Nanobody substitutions against a GrpB-like protein

The target is a GrpB-like predicted nucleotidyltransferase (UPF0157 family) from Alphaproteobacteria.

Target sequence: MPVRIVPHDPRWTEAFASEACALRRALGPTASGIHHIGSTAIPGIRAKPIIDILIETPALDELASRTSGMRALGYEAMGAFGIPGRLYYRKETPDGVRTHHVHAFAQGSEHARRHLAFRDYLIAHPEIARTYSDLKVALTQGGTTNADAYIDGKDPFIQRTEREALAWWLASRR

Starting nanobody, numbered sequentially along the chain: QVQLVESGGGLVQPGRSLRLSCAASGYISLSSLMAWYRQAPGKQRELVASIRYAGGLKYADSVKGRFTISRDNGKNTVYLQMNSLKPEDTAVYYCNVNRRSYWGQGTQVTVSS

Modelled complex:
């Protein structure tokens, strides 16, 4: 399917907050951390209009036992979907437009650190965030770029920037 | 630069299972495409399975239901669990990251009685 990116929408923060509230109610204490991640969490950059959510849990088994609550919120439960130690959920409109991704991991996991580091690094470095946004525009000009080509085109930037972000993030916490 | 090393191949009887591993030396982003390809003698290299972090899993029709791809980002490793192996699965299996960039040296899988 063609990749669609849009300008940053400040309403994404409220969309996340509303969804996080609903997730907290459905999952209870097993959702020990709920974080807005991905490009919609970074002001000033273009993004696919999908709210990416990271959930940390002390007990993946107990979070999994609450899948009926996730389904009541409109999520499809995908299990690990190829990433051991993950519970993955996704939500679409009735027309099949993806709106939310939820990734749940055990608290303190490497996945949580990598997601948060990437987000925080780009927030702290607007010039790098602008470079990322411009790259996305360049990759989607012409309107026919599929998801594989888009992700492949971003890969060199992402490889370098994730590594830099994690190092920066760890150094700032030490 | 990323270097990829496959392991886990071998000779097995039909109906048995093998688990292939591909360890990466170097940083692999969460969003990178990771894949397994195979090449049988006299045939072109073909995609067996691929995985994207949020974009899903893809499988060749000939392996759907029997093979499972997974990745452990903490160990920088991608796996291929191969169940119910058939002689037609005999090939050299290659690990790949980002279709154009990084390939392993391959590991031989032979399914024969």
């Amino acid at each position: 399917m063609p990749v669609r990116i849009v300008p940053h929408d400040p309403r994404w923060t409220e969309a996340f907050a509303s969804e996080a509230c609903a997730l907290r109610r459905a999952l209870g204490p097993t959702a020990s951390g709920i974080h807005h991640i991905g490009s919609t969490a970074i002001p000033g950059i273009r993004a696919k209009p999908i709210i990416d959510i990271l959930i940390e849990t002390p007990a993946l088994d107990e979070l999994a036992s609450r899948t009926s609550g996730m389904r009541a919120l409109g999520y499809e439960a995908m299990g690990a979907f190829g990433i051991p130690g993950r519970l993955y959920y996704r939500k679409e409109t009735p027309d099949g437009v993806r709106t939310h991704h939820v990734h749940a991991f055990a608290q303190g996991s490497e996945h949580a650190r990598r997601h948060l580091a990437f987000r925080d690094y780009l927030i702290a470095h607007p010039e790098i965030a602008r470079t990322y946004s411009d790259l996305k525009v360049a990759l989607t000009q012409g309107g026919t770029t599929n998801a594989d080509a888009y992700i492949d085109g971003k890969d060199p930037f992402i490889q370098r920037t994730e590594r830099e972000a994690l190092a920066w993030w760890l150094a700032s916490r030490r | 630069q990323v270097q990829l090393v496959e392991s886990g191949g071998g000779l097995v009887q039909p109906g048995r299972s093998l688990r292939l591993s591909c360890a990466a030396s170097g940083y692999i982003s969460l969003s990178s495409l990771m894949a397994w390809y195979r090449q049988a003698p006299g045939k072109q290299r073909e995609l067996v399975a691929s995985i994207r972090y949020a974009g899903g899993l893809k499988y060749a029709d000939s392996v759907k239901g029997r093979f499972t791809i997974s990745r452990d980002n903490g160990k920088n490793t991608v796996y291929l669990q191969m169940n119910s192996l058939k002689p037609e699965d005999t090939a050299v299996y290659y690990c790949n990251v980002n279709r154009r960039s990084y390939w392993g040296q391959g590991t031989q899988v032979t399914v024969s009685s």

Every structure described here, and every gain, loss or lack of change, is a computed estimate rather than a measurement.

1. The substitution Y27R, in CDR1, ranks far lower than the starting design. The tyrosine lies against target R114, E162 and R163 and hydrogen-bonds to R114 and E162. Arginine trades this for a salt bridge to target E110, while bringing its positive charge close to R114. Lost aromatic packing and charge repulsion probably outweigh the new ion pair. The starting design remains the template, meaning the best design so far, from which the next mutant is made.

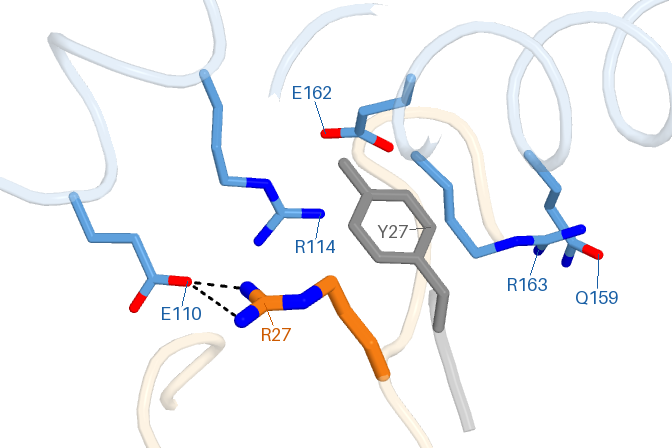
Y27R near target E110, R114, E162 and R163, with the old side chain in gray, the new one in orange and target residues in blue. In every panel, a dashed line is a polar contact in that particular model; a bond that most other predictions lack is treated as absent in the text.

2. N98L, in CDR3, ranks about level with the template and is not kept. The asparagine rests against target D155 and hydrogen-bonds to it. Leucine preserves the contact, but its hydrocarbon side chain cannot make the bond, which suggests that this bond adds little.

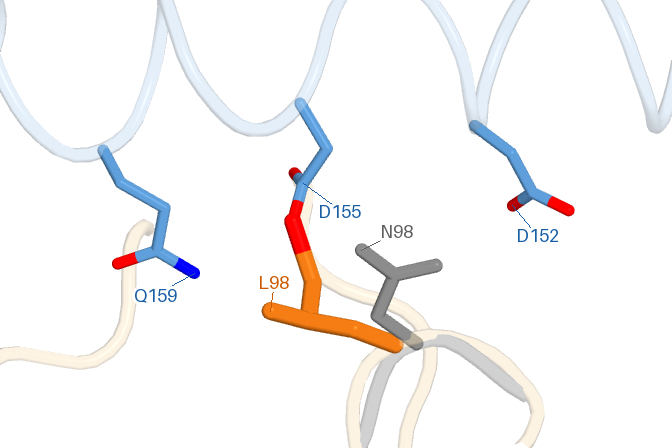
N98L beside target D152, D155 and Q159.

3. Combining S32L in CDR1 with L57T in CDR2 gives a poorer predicted binder. Binder S32 hydrogen-bonds to target D155 and Q159, whereas leucine only presses a nonpolar surface against these polar residues. At binder position 57, the shorter threonine gives up most of leucine's contact with target F81. Either loss could be responsible, and neither substitution is carried forward.

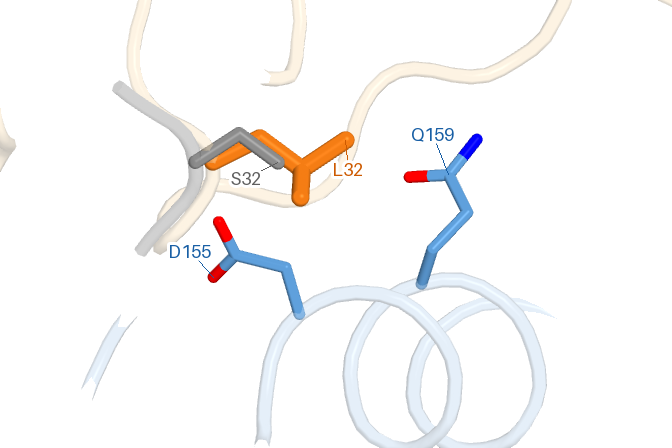
S32L beside target D155 and Q159.

4. With Y53S, in CDR2, the ranking is essentially unchanged. The tyrosine sits among target I83, H103, F105, H111 and H115, with a hydrogen bond to H115. Serine retains only the backbone hydrogen bond to target R86, and neighbouring binder A54 loses its bond to target Y88. The contacts do not explain why so much can be removed at so little cost. The template keeps Y53.

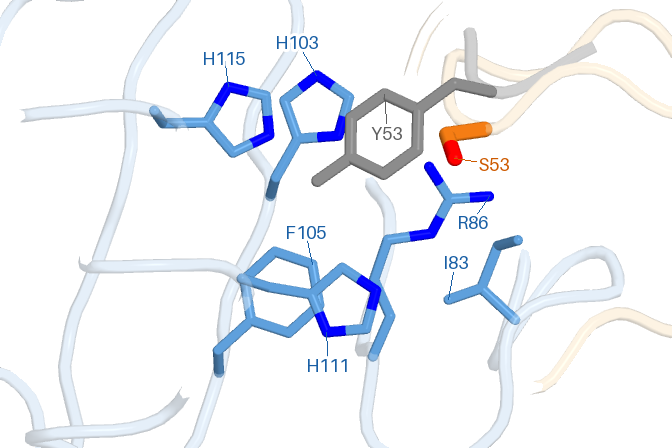
Y53S among target I83, R86, H103, F105, H111 and H115.

5. The CDR3 mutant N98G ranks higher and becomes the template. Glycine gives up the hydrogen bond to target D155 and nearly all contact with it. Elsewhere, binder Y27 gains a backbone hydrogen bond to target Q159 and binder L30 meets target E162, while binder R52 slips off target I151. Since asparagine and leucine fare alike at position 98, the benefit may come from freeing space or loosening the backbone so that CDR1 settles better.

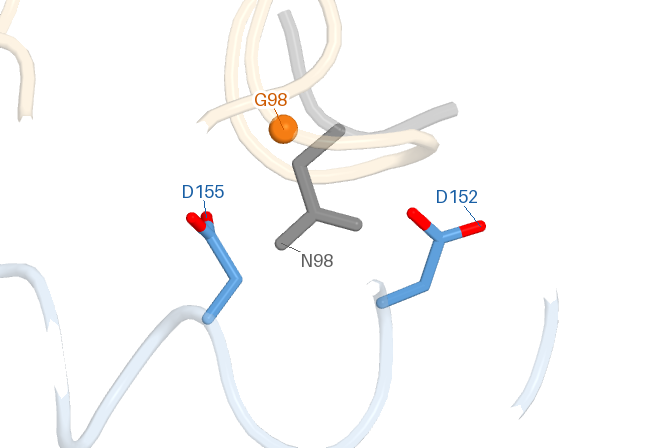
N98G next to target D152 and D155.

6. L30R, in CDR1, is a far poorer predicted binder and is set aside. The leucine nestles against target R114, H115 and E162, with a backbone hydrogen bond to E162. The mutant cannot be placed reliably on the target, so its contacts are unknown. A plausible inference is that a long, positive side chain fits badly in a site bordered by R114.

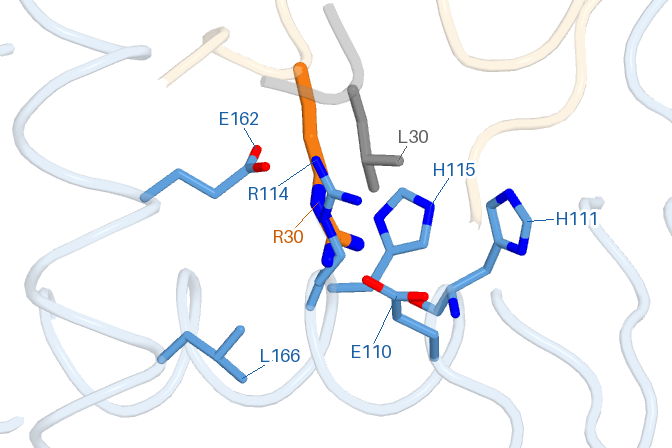
L30R superimposed on the template's pose, near target H111, R114, H115 and E162.

7. I28F, also in CDR1, ranks far below the template. The isoleucine engages the target only through a backbone hydrogen bond to R114, which phenylalanine could in principle make too, yet no trustworthy complex emerges for the mutant. The contacts offer no explanation, although the isoleucine side chain may help to shape the loop. I28 stays.

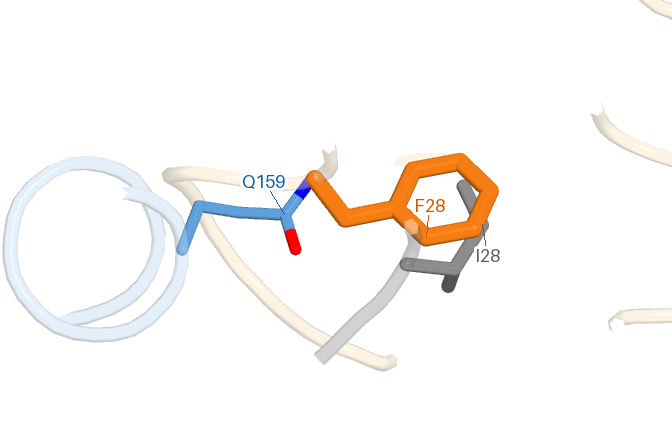
I28F overlaid on the template's pose, with target Q159.

8. G55L, in CDR2, yields a better predicted binder. Glycine only grazes target F81, whereas leucine reaches A147 and I151 on a target helix. Binder R52 also regains contact with I151, though binder L57 leaves F81. Covering a small nonpolar patch with an aliphatic side chain is the likely source of the gain. The template now carries G55L and N98G.

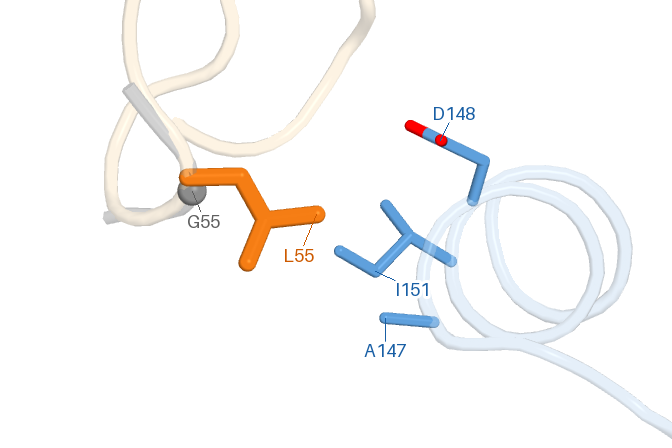
G55L with target A147, D148 and I151.

9. L30E, in CDR1, ranks far lower and is discarded. Leucine lies against target R114 and H115. Glutamate instead forms a salt bridge with R114 and a hydrogen bond to target H111, losing the H115 contact and the backbone bond to target E162. Its binder neighbours are disturbed too: Y27 loses its packing against R114 and its backbone bond to target Q159, and I28 loses its backbone bond to R114. The new charge pair appears to come at the expense of the whole loop's fit.

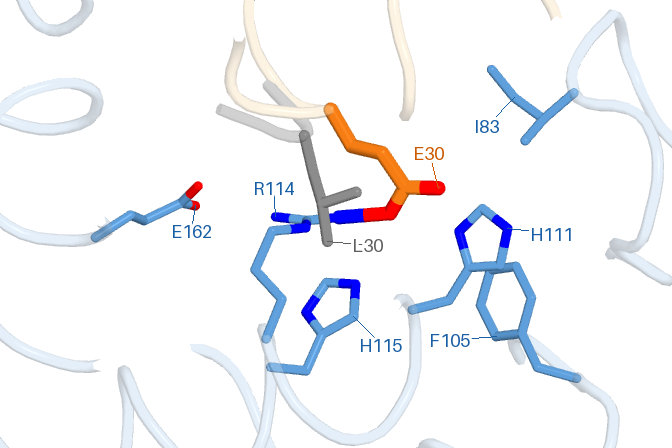
L30E among target H111, R114, H115 and E162.

10. The CDR1 substitution S29G makes a poorer predicted binder. Serine fits against target I158 and E162 and has a backbone hydrogen bond to Q159. Glycine loses that bond and only skims the surface. Even a small side chain seems useful here, both for filling space and perhaps for limiting loop flexibility, and the template retains S29.

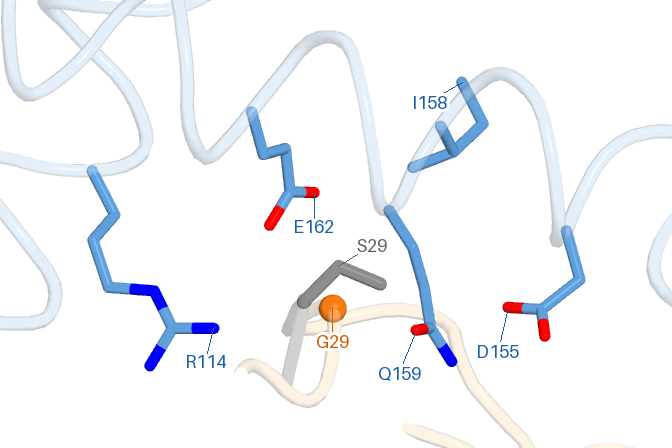
S29G near target R114, I158, Q159 and E162.

11. Together, the CDR1 substitutions I28H and L30Y rank far lower, and both are dropped. In the template, these positions make backbone hydrogen bonds to target R114 and E162 respectively, and L30 lies against R114 and H115. The mutant's placement is too uncertain for its contacts to be read. Bulky rings may distort the loop, but the effect cannot be assigned to either substitution, since each position has already proved sensitive on its own.

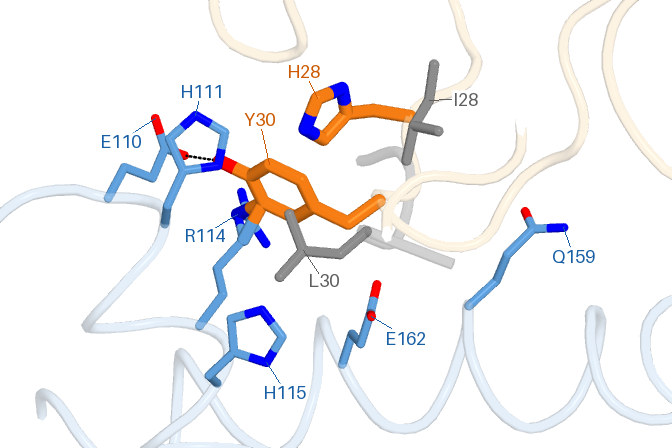
I28H and L30Y laid over the template's pose, near target H111, R114, H115, Q159 and E162.

12. Y27Q, in CDR1, ranks lower than the template. Glutamine keeps the contact with target R114 and the backbone bond to Q159, but loses tyrosine's packing against target E162 and R163 and its hydrogen bond to E162. A neutral replacement thus also carries a cost, which suggests that the broad ring and its hydroxyl matter in their own right. Y27 is retained.

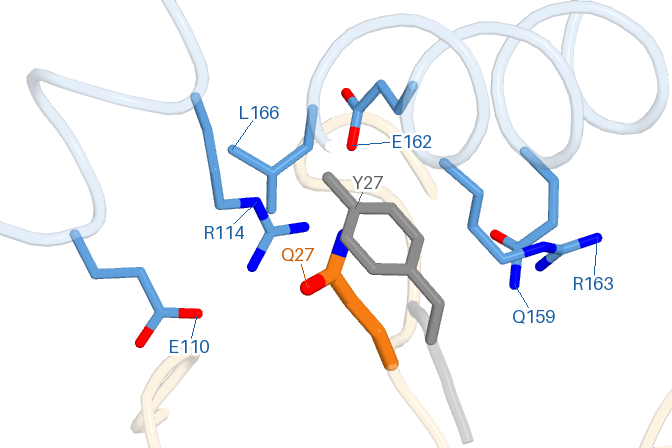
Y27Q with target R114, Q159, E162 and R163.

13. Pairing L30M in CDR1 with the reversion L55G in CDR2 produces a poorer predicted binder. Methionine preserves leucine's contacts with target R114, H115 and E162 and also reaches H111. Glycine at binder position 55 uncovers target A147 and I151, and binder R52 loses I151 as well. Given mutant 8, the reversion could account for the decline, but the effect of methionine alone is unknown. The template keeps both leucines.

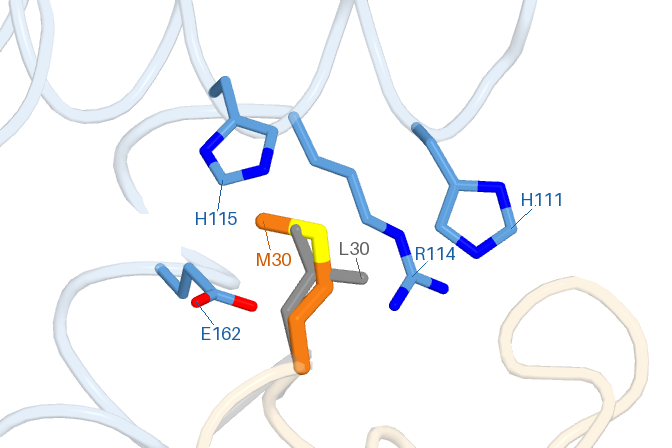
L30M beside target H111, R114, H115 and E162.

14. The mutant with S31F in CDR1 and G56S in CDR2 ranks higher, and both substitutions enter the template. Binder S31 hardly reaches the target, whereas phenylalanine lies against target H115, I158 and E162. Binder position 56 only brushes target F81, before and after. Nearby, binder S29 gains a hydrogen bond to E162 and binder L57 settles against target F81 and G82, while binder R52 loses contact with target I151. The ring may fill unused space and the serine may steady CDR2, but their contributions cannot be separated.

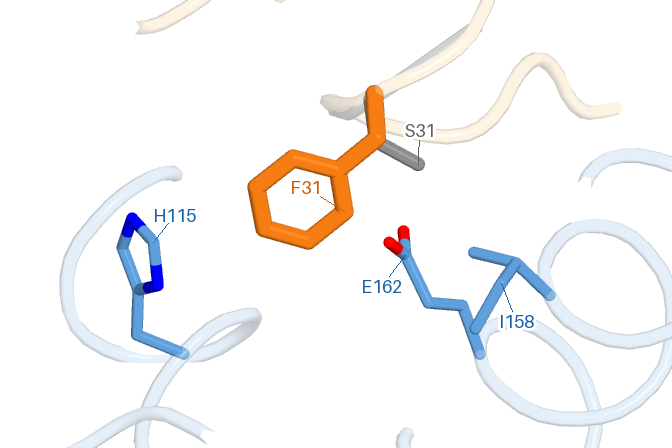
S31F with target H115, I158 and E162.

15. I51M, in CDR2, leaves the ranking about where it is and is not adopted. Both side chains rest against target G82 and I83, and added contacts from binder Y53 to target R86 and from binder A54 to target Y88 bring no clear benefit. This target loop seems to accept either nonpolar shape.

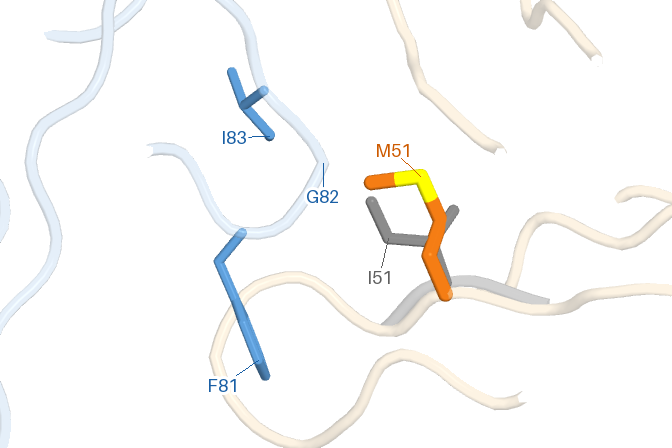
I51M next to target F81, G82 and I83.

16. A54Y, in CDR2, is a poorer predicted binder, so alanine stays. Tyrosine keeps the backbone hydrogen bond to target Y88 and adds contacts with target D52, H101 and H103. A close approach between the like charges of binder R71 and target R114 also disappears. These changes look favourable and do not explain the decline, though crowding or the burial of polar target groups might contribute.

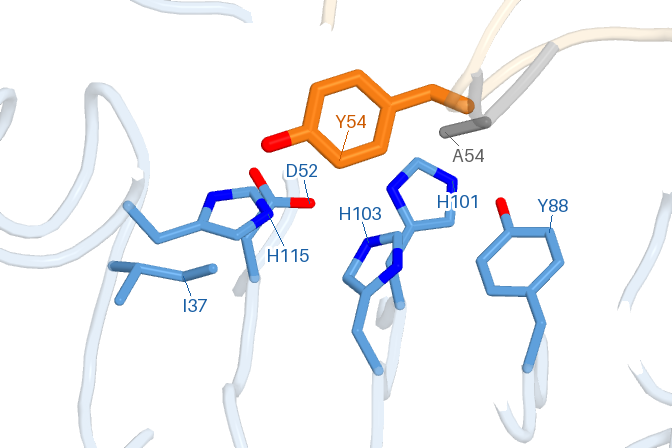
A54Y among target D52, Y88, H101 and H103.

The best design overall is mutant 14, which carries S31F, G55L, G56S and N98G. It ranks far higher than the starting nanobody, and its interface is predicted with confidence.

Final sequence: QVQLVESGGGLVQPGRSLRLSCAASGYISLFSLMAWYRQAPGKQRELVASIRYALSLKYADSVKGRFTISRDNGKNTVYLQMNSLKPEDTAVYYCNVGRRSYWGQGTQVTVSS

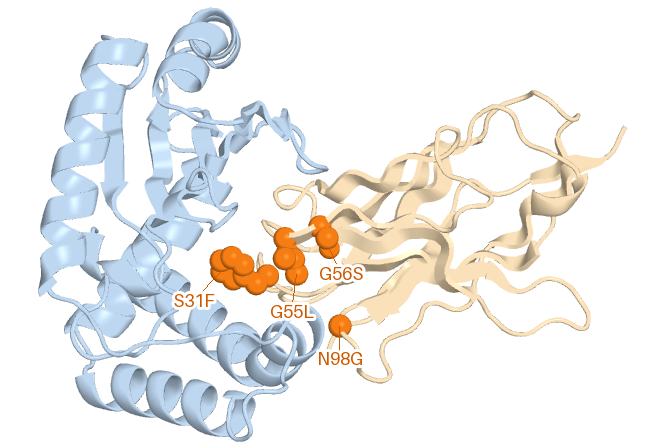
The final complex, with the target in pale blue, the binder in pale orange and the side chains that differ from the start as orange spheres.

Against this target, the predictions favour a CDR1 that fits closely against the helical surface formed by target R114, H115, I158, Q159, E162 and R163. On the binder, that means an aromatic, hydrogen-bonding tyrosine at 27, isoleucine at 28, serine rather than glycine at 29, and a nonpolar leucine at 30, with the loop's backbone hydrogen bonds intact. Phenylalanine at 31 is favoured in company with serine at 56. A small polar serine at 32 and leucine at 57 are likewise supported only as a pair.

Beyond CDR1, the predictions favour leucine at binder position 55, covering target A147 and I151, along with a small alanine at 54 and glycine at 98. Positions 51 and 53 tolerate the replacements tried. Binder R52, K58 and R99 form modelled salt bridges with the acidic patch at target D148 and D152, but no mutant tests their value.

The predictions disfavour either charge at binder position 30, arginine or glutamine at 27, and a bulky ring at 28 or 54. An added salt bridge or a larger contact surface does not by itself make a better predicted binder, particularly when it disturbs the fit of CDR1.